Scientist: The target is a nucleotidyltransferase domain-containing protein from Actinomycetota: MVLTTAVNRRELQRYLARVGDRWPIDIAVLGGARVADEQGAPPQRERGPEFIVILVSSSFEGMPWLERVYHAGSLWDGLEMGAPADVHCYTPSEFERKRVTLPRVSQAVEHGIDLLAEAPA

The starting nanobody, numbered sequentially rather than by an antibody scheme, is: QLQLVESGGGLVQPGGSLRLSCEASGFTSNIVRSYWYRQAPGKQRELVAFITRRGVIDYADSVKGRFTISRDNAKNTVYLQMNSLRPEDTAIYYCAKLYREGPKLKTYWGKGTPVTVSS

A model of the two together, with the target as the first chain:
């Protein structure tokens, strides 16, 4: 099949809406190999997950990390997006630490799509 | 045009206090986070404190209880009150903002204000 380059942004907004119904979201970023390809990021030696989702909310405070990821991950529609997502859920303090210590997180923040931005048509 | 203006740095004796200010312009309502970072000579830049748009605050362990971040939204200004200063607090202190630009999150850095804590 001919290579498609577009990330399904309509489904991303539906995903964000489902997540936002559960937790108020402060930062939401989509990264990963498919997004990096679309954004022209430098090639990596190893291709990582197709999608990496980073969600930041103070409502994650006190919630076990695996519980956050299970619930936020269950809302991802891999069929509509074309691949599963590696979902990261952080409190604001965790996010500030992880984005400097985990390369996949820092790369998603630097090269990814801000899902809370107002997109023009 | 984006601009961050830092002020309030200087020379102070150990145990003293300083109040840093960071006045922002051109950022309107697109700021997500405000930060204070510092960089001592020969060391990597480190996060000191941040405040989110909704008012969530945290600090590096090394400054907890001594430093306080605050803001005045009417003046578009973020402050760092630094009490009980120690020689190891000597650094250039940078204001930074995480902000939205189109589909991207970006960081804008101030030029820094030097703080020296010395007898």
């Amino acid at each position: 099949m001919v290579l498609t380059t577009a990330v399904n942004r309509r489904e991303l907004q539906r995903y964000l809406a489902r997540v936002g119904d559960r937790w108020p979201i402060d930062i939401a970023v989509l990264g990963g190999a498919r997004v990096a390809d679309e954004q022209g990021a430098p090639p990596q030696r190893e291709r990582g997950p197709e999608f990496i989702v980073i969600l930041v909310s103070s409502s994650f405070e006190g919630m076990p990390w695996l519980e956050r990821v299970y619930h936020a991950g269950s809302l991802w529609d891999g069929l509509e997006m074309g691949a599963p997502a590696d979902v990261h859920c952080y409190t604001p303090s965790e996010f500030e630490r992880k984005r400097v210590t985990l390369p996949r997180v820092s790369q998603a923040v630097e090269h990814g799509i801000d899902l809370l931005a107002e997109a023009p048509a | 045009q984006l601009q961050l203006v830092e002020s309030g740095g200087g020379l102070v004796q150990p145990g003293g206090s300083l109040r840093l200010s960071c006045e922002a312009s051109g950022f309107t309502s697109n700021i997500v986070r405000s930060y204070w970072y510092r960089q001592a000579p020969g060391k990597q830049r480190e996060l000191v404190a941040f405040i989110t748009r909704r008012g969530v605050i945290d600090y590096a362990d090394s400054v907890k209880g001594r430093f306080t971040i605050s803001r005045d939204n009417a003046k578009n200004t973020v402050y760092l009150q630094m009490n009980s200063l120690r020689p190891e607090d000597t650094a250039i202190y940078y204001c930074a903002k995480l902000y939205r630009e189109g589909p991207k999150l970006k960081t804008y850095w101030g030029k820094g204000t030097p703080v020296t804590v010395s007898s």

All structures and effects here come from comparing computed predictions of the interface, not from measurement.

True or false: the binder edit R54V would boost predicted affinity for the target.

Colleague: True, predicted affinity goes up. R54, in CDR2, only grazes the target's I25, and valine makes no lasting contact. Shedding a long, charged side chain with no partner may help, though no new contact explains the gain. R54V is carried forward.

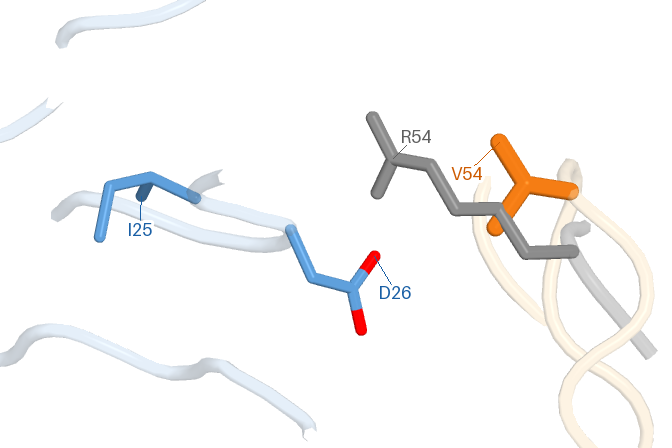
R54V near target I25 and D26, with the old side chain in gray, the new one in orange and target residues in blue. Dashes in these pictures mark polar contacts in a single prediction; the description keeps to bonds found in a majority of the models.

Scientist: Does the T107V variant retain less predicted affinity than the best design so far?

Colleague: Yes, it is predicted to retain less. This CDR3 edit swaps a hydroxyl for a methyl group. Either residue just brushes the target's R99, so the contacts don't explain the drop. T107 stays.

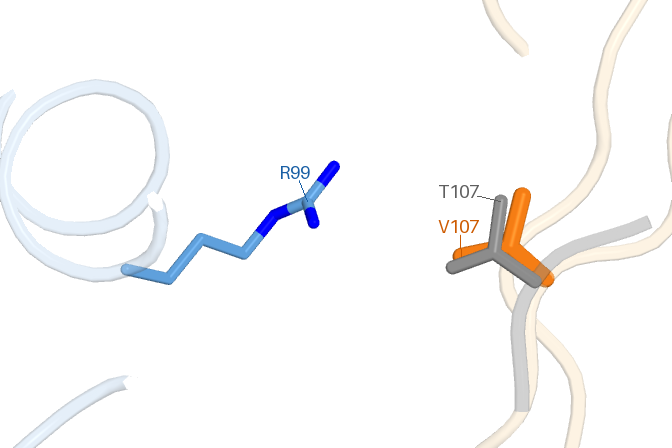
T107V beside target R99.

Scientist: What is the expected binding outcome of V56N?

Colleague: Probably diminished binding. The binder's V56, in CDR2, rests against the target's P92, whereas asparagine only skims P92 and S58. A proline ring offers a nonpolar surface, which likely suits valine better than a polar amide. V56 stays.

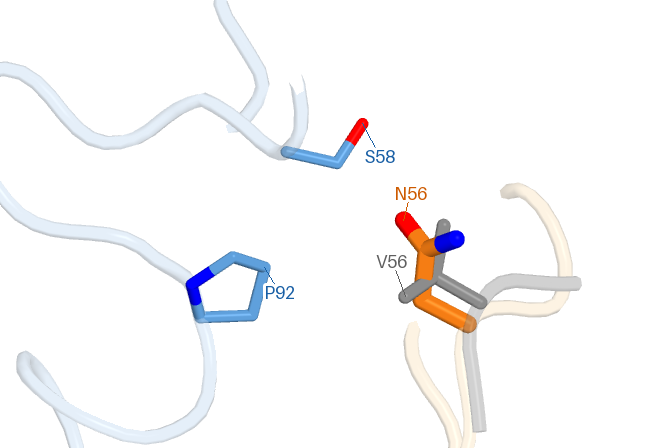
V56N with target S58 and P92.

Scientist: I'm curious whether Y99M leaves the target bound more firmly than the best design so far does.

Colleague: No, about as firmly, by the prediction. Neither tyrosine nor methionine at this CDR3 position keeps steady contact with the target, which may be why the swap matters so little. The binder keeps Y99.

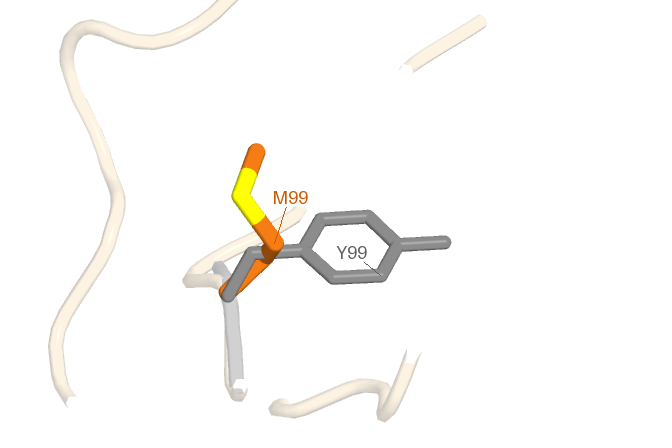
Y99M, with no target residue close enough to be drawn.

Scientist: How does a variant with V54G, P103R and T107L fare against the best design so far?

Colleague: It is predicted to fare better. Position 54 still has no steady contact, and L107 grazes the target's R99 as threonine did. In CDR3, R103 keeps proline's backbone hydrogen bond with the target's D114 but brings a positive charge near the target's R9. Elsewhere, the binder's framework residue Y37 gains a hydrogen bond to target R99. That may contribute, but no single edit can take the credit. All three are carried forward.

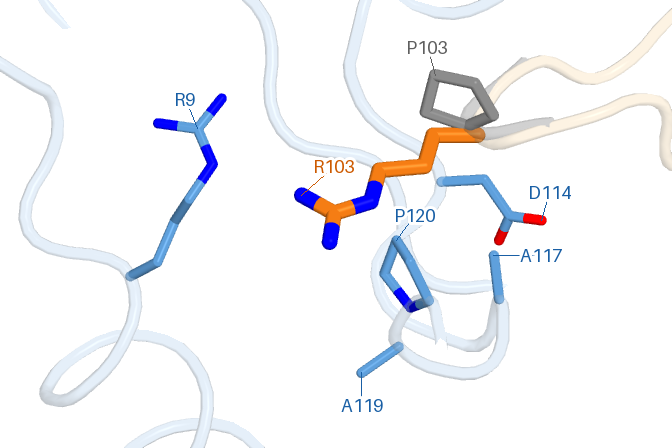
P103R among target R9, D114, A117, A119 and P120.

Scientist: Could R103G cost the binder some of its grip?

Colleague: No, the modelled grip tightens. The hydrogen bond with the target's D114 runs from backbone to backbone, so glycine preserves it. What disappears is the positive charge beside the target's R9, and relief of that repulsion plausibly explains the gain. G103 is carried forward.

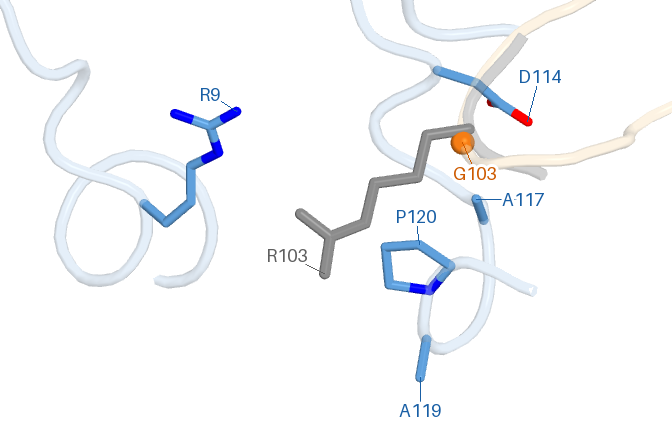
R103G among target R9, D114, A117, A119 and P120.

Scientist: True or false: L105Y would raise the binder's affinity.

Colleague: False; predicted affinity falls sharply. L105, in CDR3, lies against the target's D114, and with tyrosine there the binder can't be placed reliably on the target. The larger, rigid ring may not fit where leucine does. L105 stays.

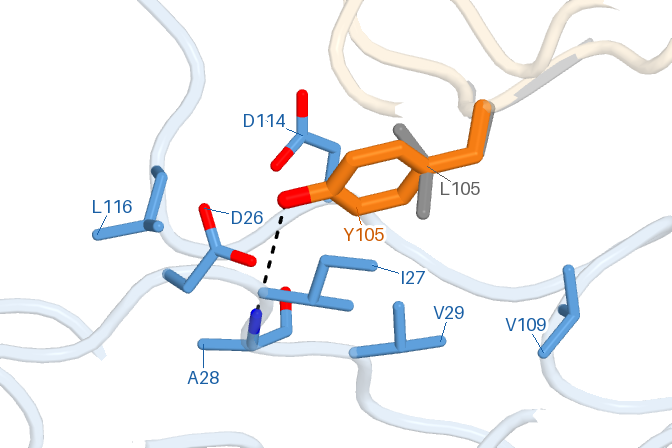
L105Y with nearby target residues, including I27, V29, V109 and D114.

Scientist: Does the variant with R33Y, Y99L and L107I retain less affinity than the best design so far?

Colleague: Yes, its computed affinity is lower. R33, in CDR1, forms salt bridges with the target's D26 and E96 and leans on I27. Tyrosine hydrogen-bonds to D26 and sits against D26, I27 and P92, but cannot pair charges. The binder's T52 takes over from its V56 against P92, while L99 remains out of steady contact and I107 only brushes target R99. The lost salt bridges are a likely cause, though the edits aren't separated. None is kept.

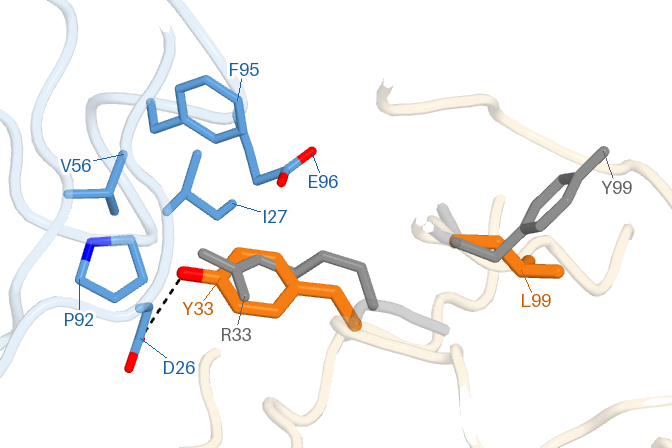
R33Y and Y99L, with target residues including D26, I27, P92 and E96.

Scientist: What binding outcome is expected from L105R?

Colleague: Probably much weaker binding. Leucine's contact with the target's D114 gives way to a complex with no dependable arrangement. Arginine might seem a natural partner for aspartate, but the target's V29 and V109 are also nearby, and a long, charged side chain may suit those nonpolar surroundings poorly. The edit is dropped.

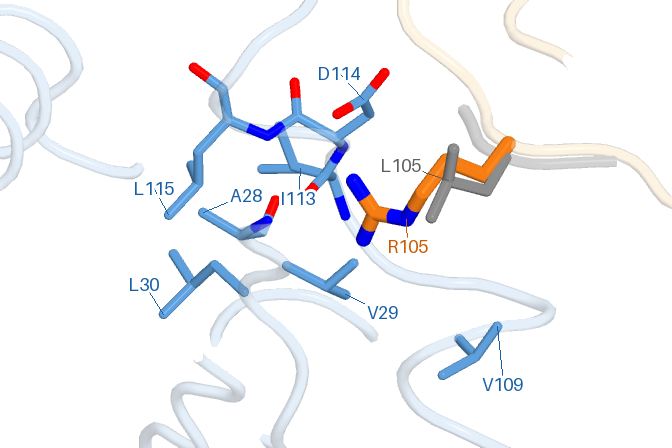
L105R laid onto the earlier design's pose, near target V29, V109, I113 and D114.

Scientist: I'd like to know whether R33K holds the target more firmly than the best design so far.

Colleague: No, far less firmly in the prediction. Arginine bridges the target's D26 and E96, while the lysine variant finds no convincing position on the target. Since the charge is unchanged, arginine's reach and its broad, flat hydrogen-bonding group probably matter too. R33 stays.

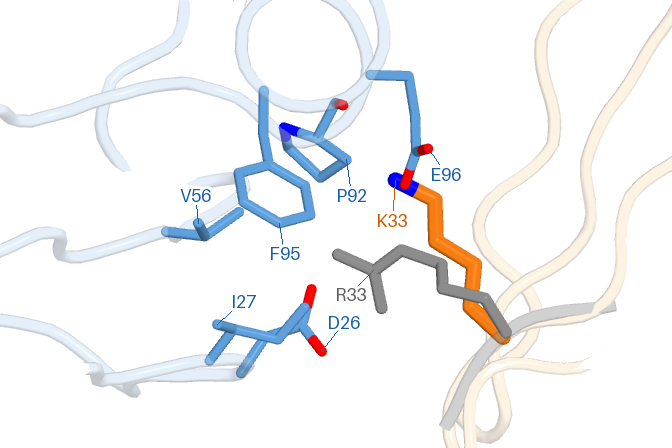
R33K laid onto the earlier design's pose, near target D26, I27 and E96.

Scientist: How does L105F compare with the best design so far?

Colleague: It is predicted to fare far worse. Leucine nestles against the target's D114, but phenylalanine leaves the binder's placement uncertain. This ring lacks tyrosine's hydroxyl, which suggests that being nonpolar isn't enough and that leucine's size and shape count. L105 is retained.

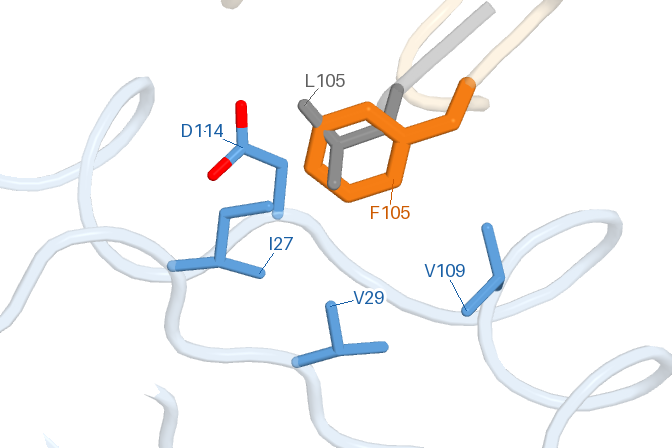
L105F with target I27, V29, V109 and D114.

Scientist: Could R33Y, T52R and G103E together loosen the binder's grip?

Colleague: Yes, the predicted grip loosens greatly. Beforehand, R33 pairs with the target's D26 and E96, T52 in CDR2 lightly touches target D26 and P92, and G103 bonds to the backbone of target D114. Afterward, the complex is too uncertain for its contacts to be read. Losing R33 may contribute, but the blame can't be divided. All three are discarded.

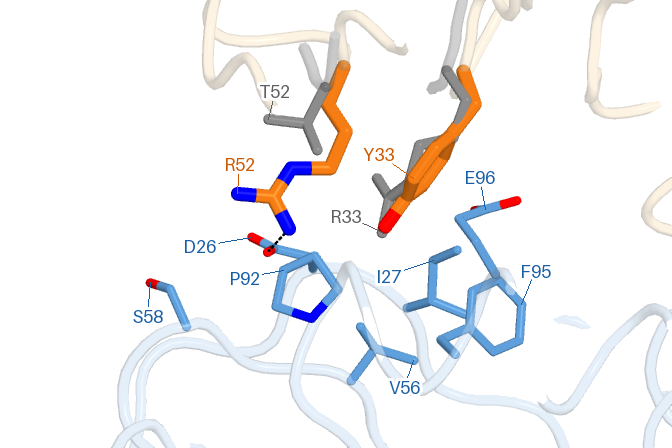
R33Y and T52R, with target residues including D26, I27, P92 and E96.

Scientist: True or false: F50L would boost affinity for the target.

Colleague: False; computed affinity drops steeply. F50, in CDR2, lies across the target's helical residues P92, S93 and E96, and the leucine variant has no well-defined placement. Leucine is still hydrophobic, but it probably can't cover that patch as a broad, flat ring does. F50 stays.

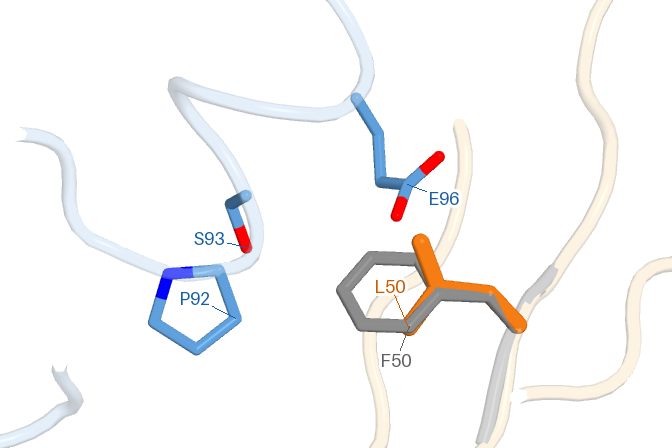
F50L laid onto the earlier design's pose, beside target P92, S93 and E96.

Scientist: Does combining R33Y, S34D and G103P leave less affinity than the best design so far has?

Colleague: Yes, far less is predicted. Y33 again trades the salt bridges for a hydrogen bond to target D26 and contact with D26, I27 and P92. In CDR1, D34 has no steady target contact, like the serine before it, and P103 keeps the backbone bond with target D114. The binder's T52 replaces its V56 against P92, and its K104 gains a hydrogen bond to the backbone of target G112. The new contacts apparently don't compensate, though each edit's share is unknown. None is kept.

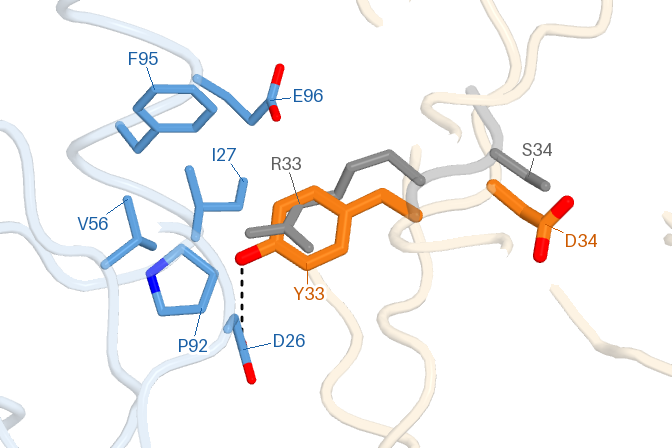
R33Y and S34D, with target residues including D26, I27, P92 and E96.

Scientist: What is the expected effect of D58Y on binding?

Colleague: Probably greatly diminished binding. D58, in CDR2, hydrogen-bonds to the target's S93, whereas tyrosine merely rests against it. Other contacts go too: binder R33 with target I27, binder V56 with target P92, and the hydrogen bond from binder Y35 to target R99. The bulky ring may be nudging the interface out of alignment. D58 stays.

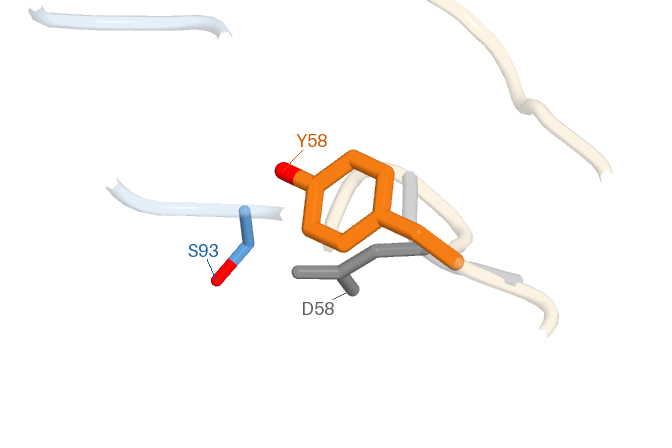
D58Y beside target S93.

Scientist: I wonder whether Y35K, L98I and G103I together leave the target bound more firmly.

Colleague: No, much less firmly, as modelled. In the best design so far, Y35 in CDR1 lies against the target's E96 and R99 and hydrogen-bonds to them. L98 in CDR3 grazes target I27 and F95, and G103 makes its backbone bond with target D114. The variant yields no trustworthy arrangement. Losing tyrosine's ring and hydroxyl is a plausible cause, but Y35K isn't tested alone. The edits are dropped.

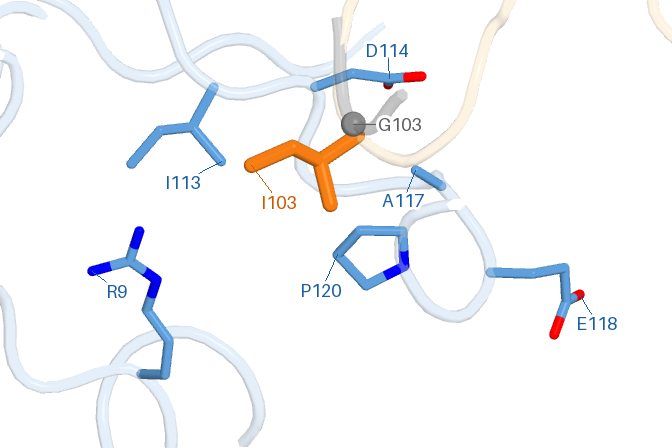
G103I laid onto the earlier design's pose, near target R9, I113, D114 and A117.

Scientist: Briefly, how does D58N fare compared with the best design so far?

Colleague: Far worse, according to the prediction. Asparagine is nearly the same size as aspartate, yet the hydrogen bond to the target's S93 fades to a glancing touch, and the binder's V56 loses its seat on target P92. Taken with D58Y, this suggests that the serine hydroxyl favors a short, charged acceptor. D58 is retained.

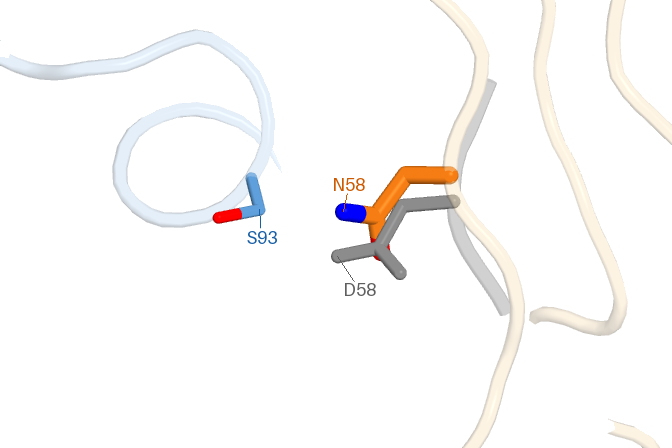
D58N beside target S93.

Scientist: Could R33N, G103Y and L107I cost the binder some grip?

Colleague: Yes, the computed grip loosens. N33 hydrogen-bonds to the target's E96 but gives up arginine's salt bridges and its contact with I27. Y103 keeps the backbone bond with target D114 and adds contact with A117, while I107 still just skims target R99. The binder's K104 gains a hydrogen bond to the backbone of target G112. Losing R33 may outweigh the additions, although this variant can't isolate that. None is carried forward.

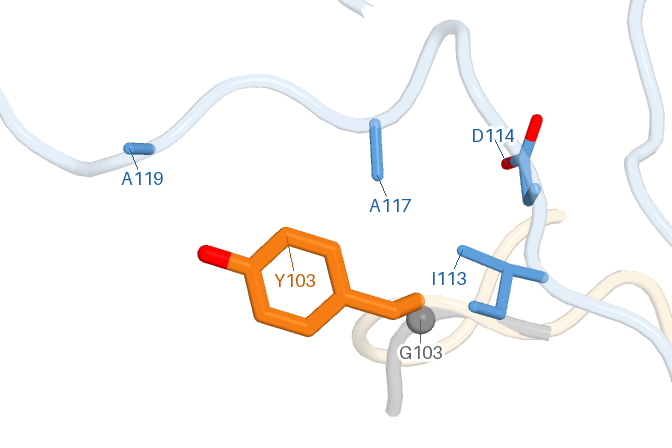
G103Y with target I113, D114, A117 and A119.

Scientist: True or false: R100M would increase the binder's affinity.

Colleague: False; predicted affinity goes down a long way. R100, in CDR3, lies against the target's D114 and forms a salt bridge with it. Methionine is long but uncharged, and with it the binder has no reliable position on the target. The charge pair is probably an anchor, and R100 stays.

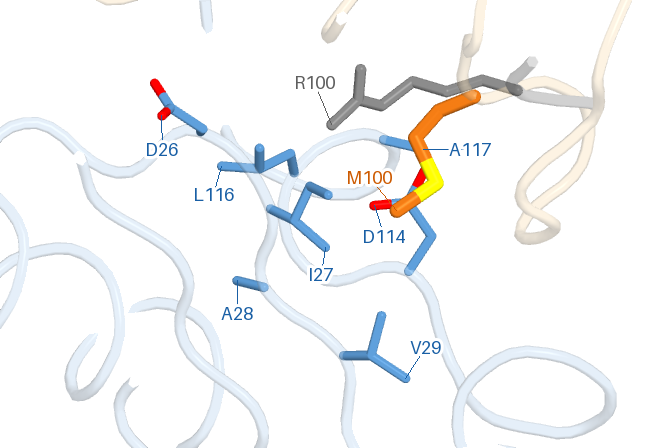
R100M with nearby target residues, including I27, D114, L116 and A117.

Scientist: Which design comes out best overall?

Colleague: The one from the R103G variant, which is predicted to bind far better than the start and differs from it by R54G, P103G and T107L. Its sequence is: QLQLVESGGGLVQPGGSLRLSCEASGFTSNIVRSYWYRQAPGKQRELVAFITRGGVIDYADSVKGRFTISRDNAKNTVYLQMNSLRPEDTAIYYCAKLYREGGKLKLYWGKGTPVTVSS

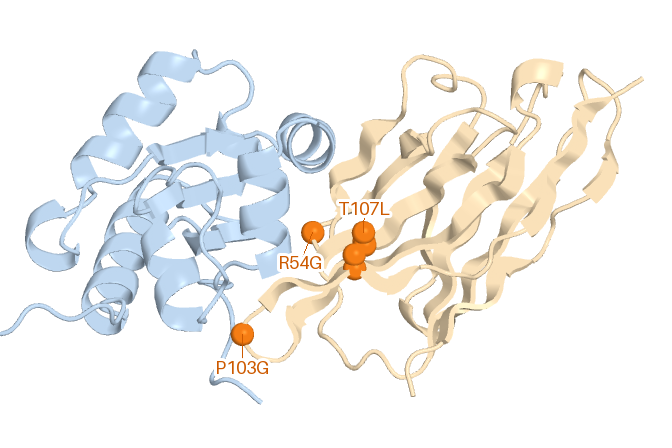
The whole final complex, with the target in pale blue, the binder in pale orange and the side chains that differ from the start as orange spheres.

Scientist: So what does this target want from a binder?

Colleague: The predictions favor arginines facing its acidic residues: binder R33 for target D26 and E96, and binder R100 for target D114. Along the target's helical stretch, they favor an aromatic F50 over P92, S93 and E96, a small nonpolar V56 against P92, and the carboxylate of D58 at S93. The best design also has the binder's Y35 hydrogen-bonded to target E96 and R99, its Y37 bonded to R99 and its V32 against I27, though no variant isolates those roles.

In CDR3, the predictions favor leucine at 105 over aromatic rings or arginine. They also favor glycine over arginine at 103, where the backbone makes the bond and a positive charge would sit near the target's R9. Binder positions 54, 99 and 107 make little direct contact, although edits at 54 and 107 can still shift the outcome. At the positions that carry the interface, the predictions argue against even mild-looking swaps such as R33K, F50L and D58N, which suggests that shape and charge must suit the target together.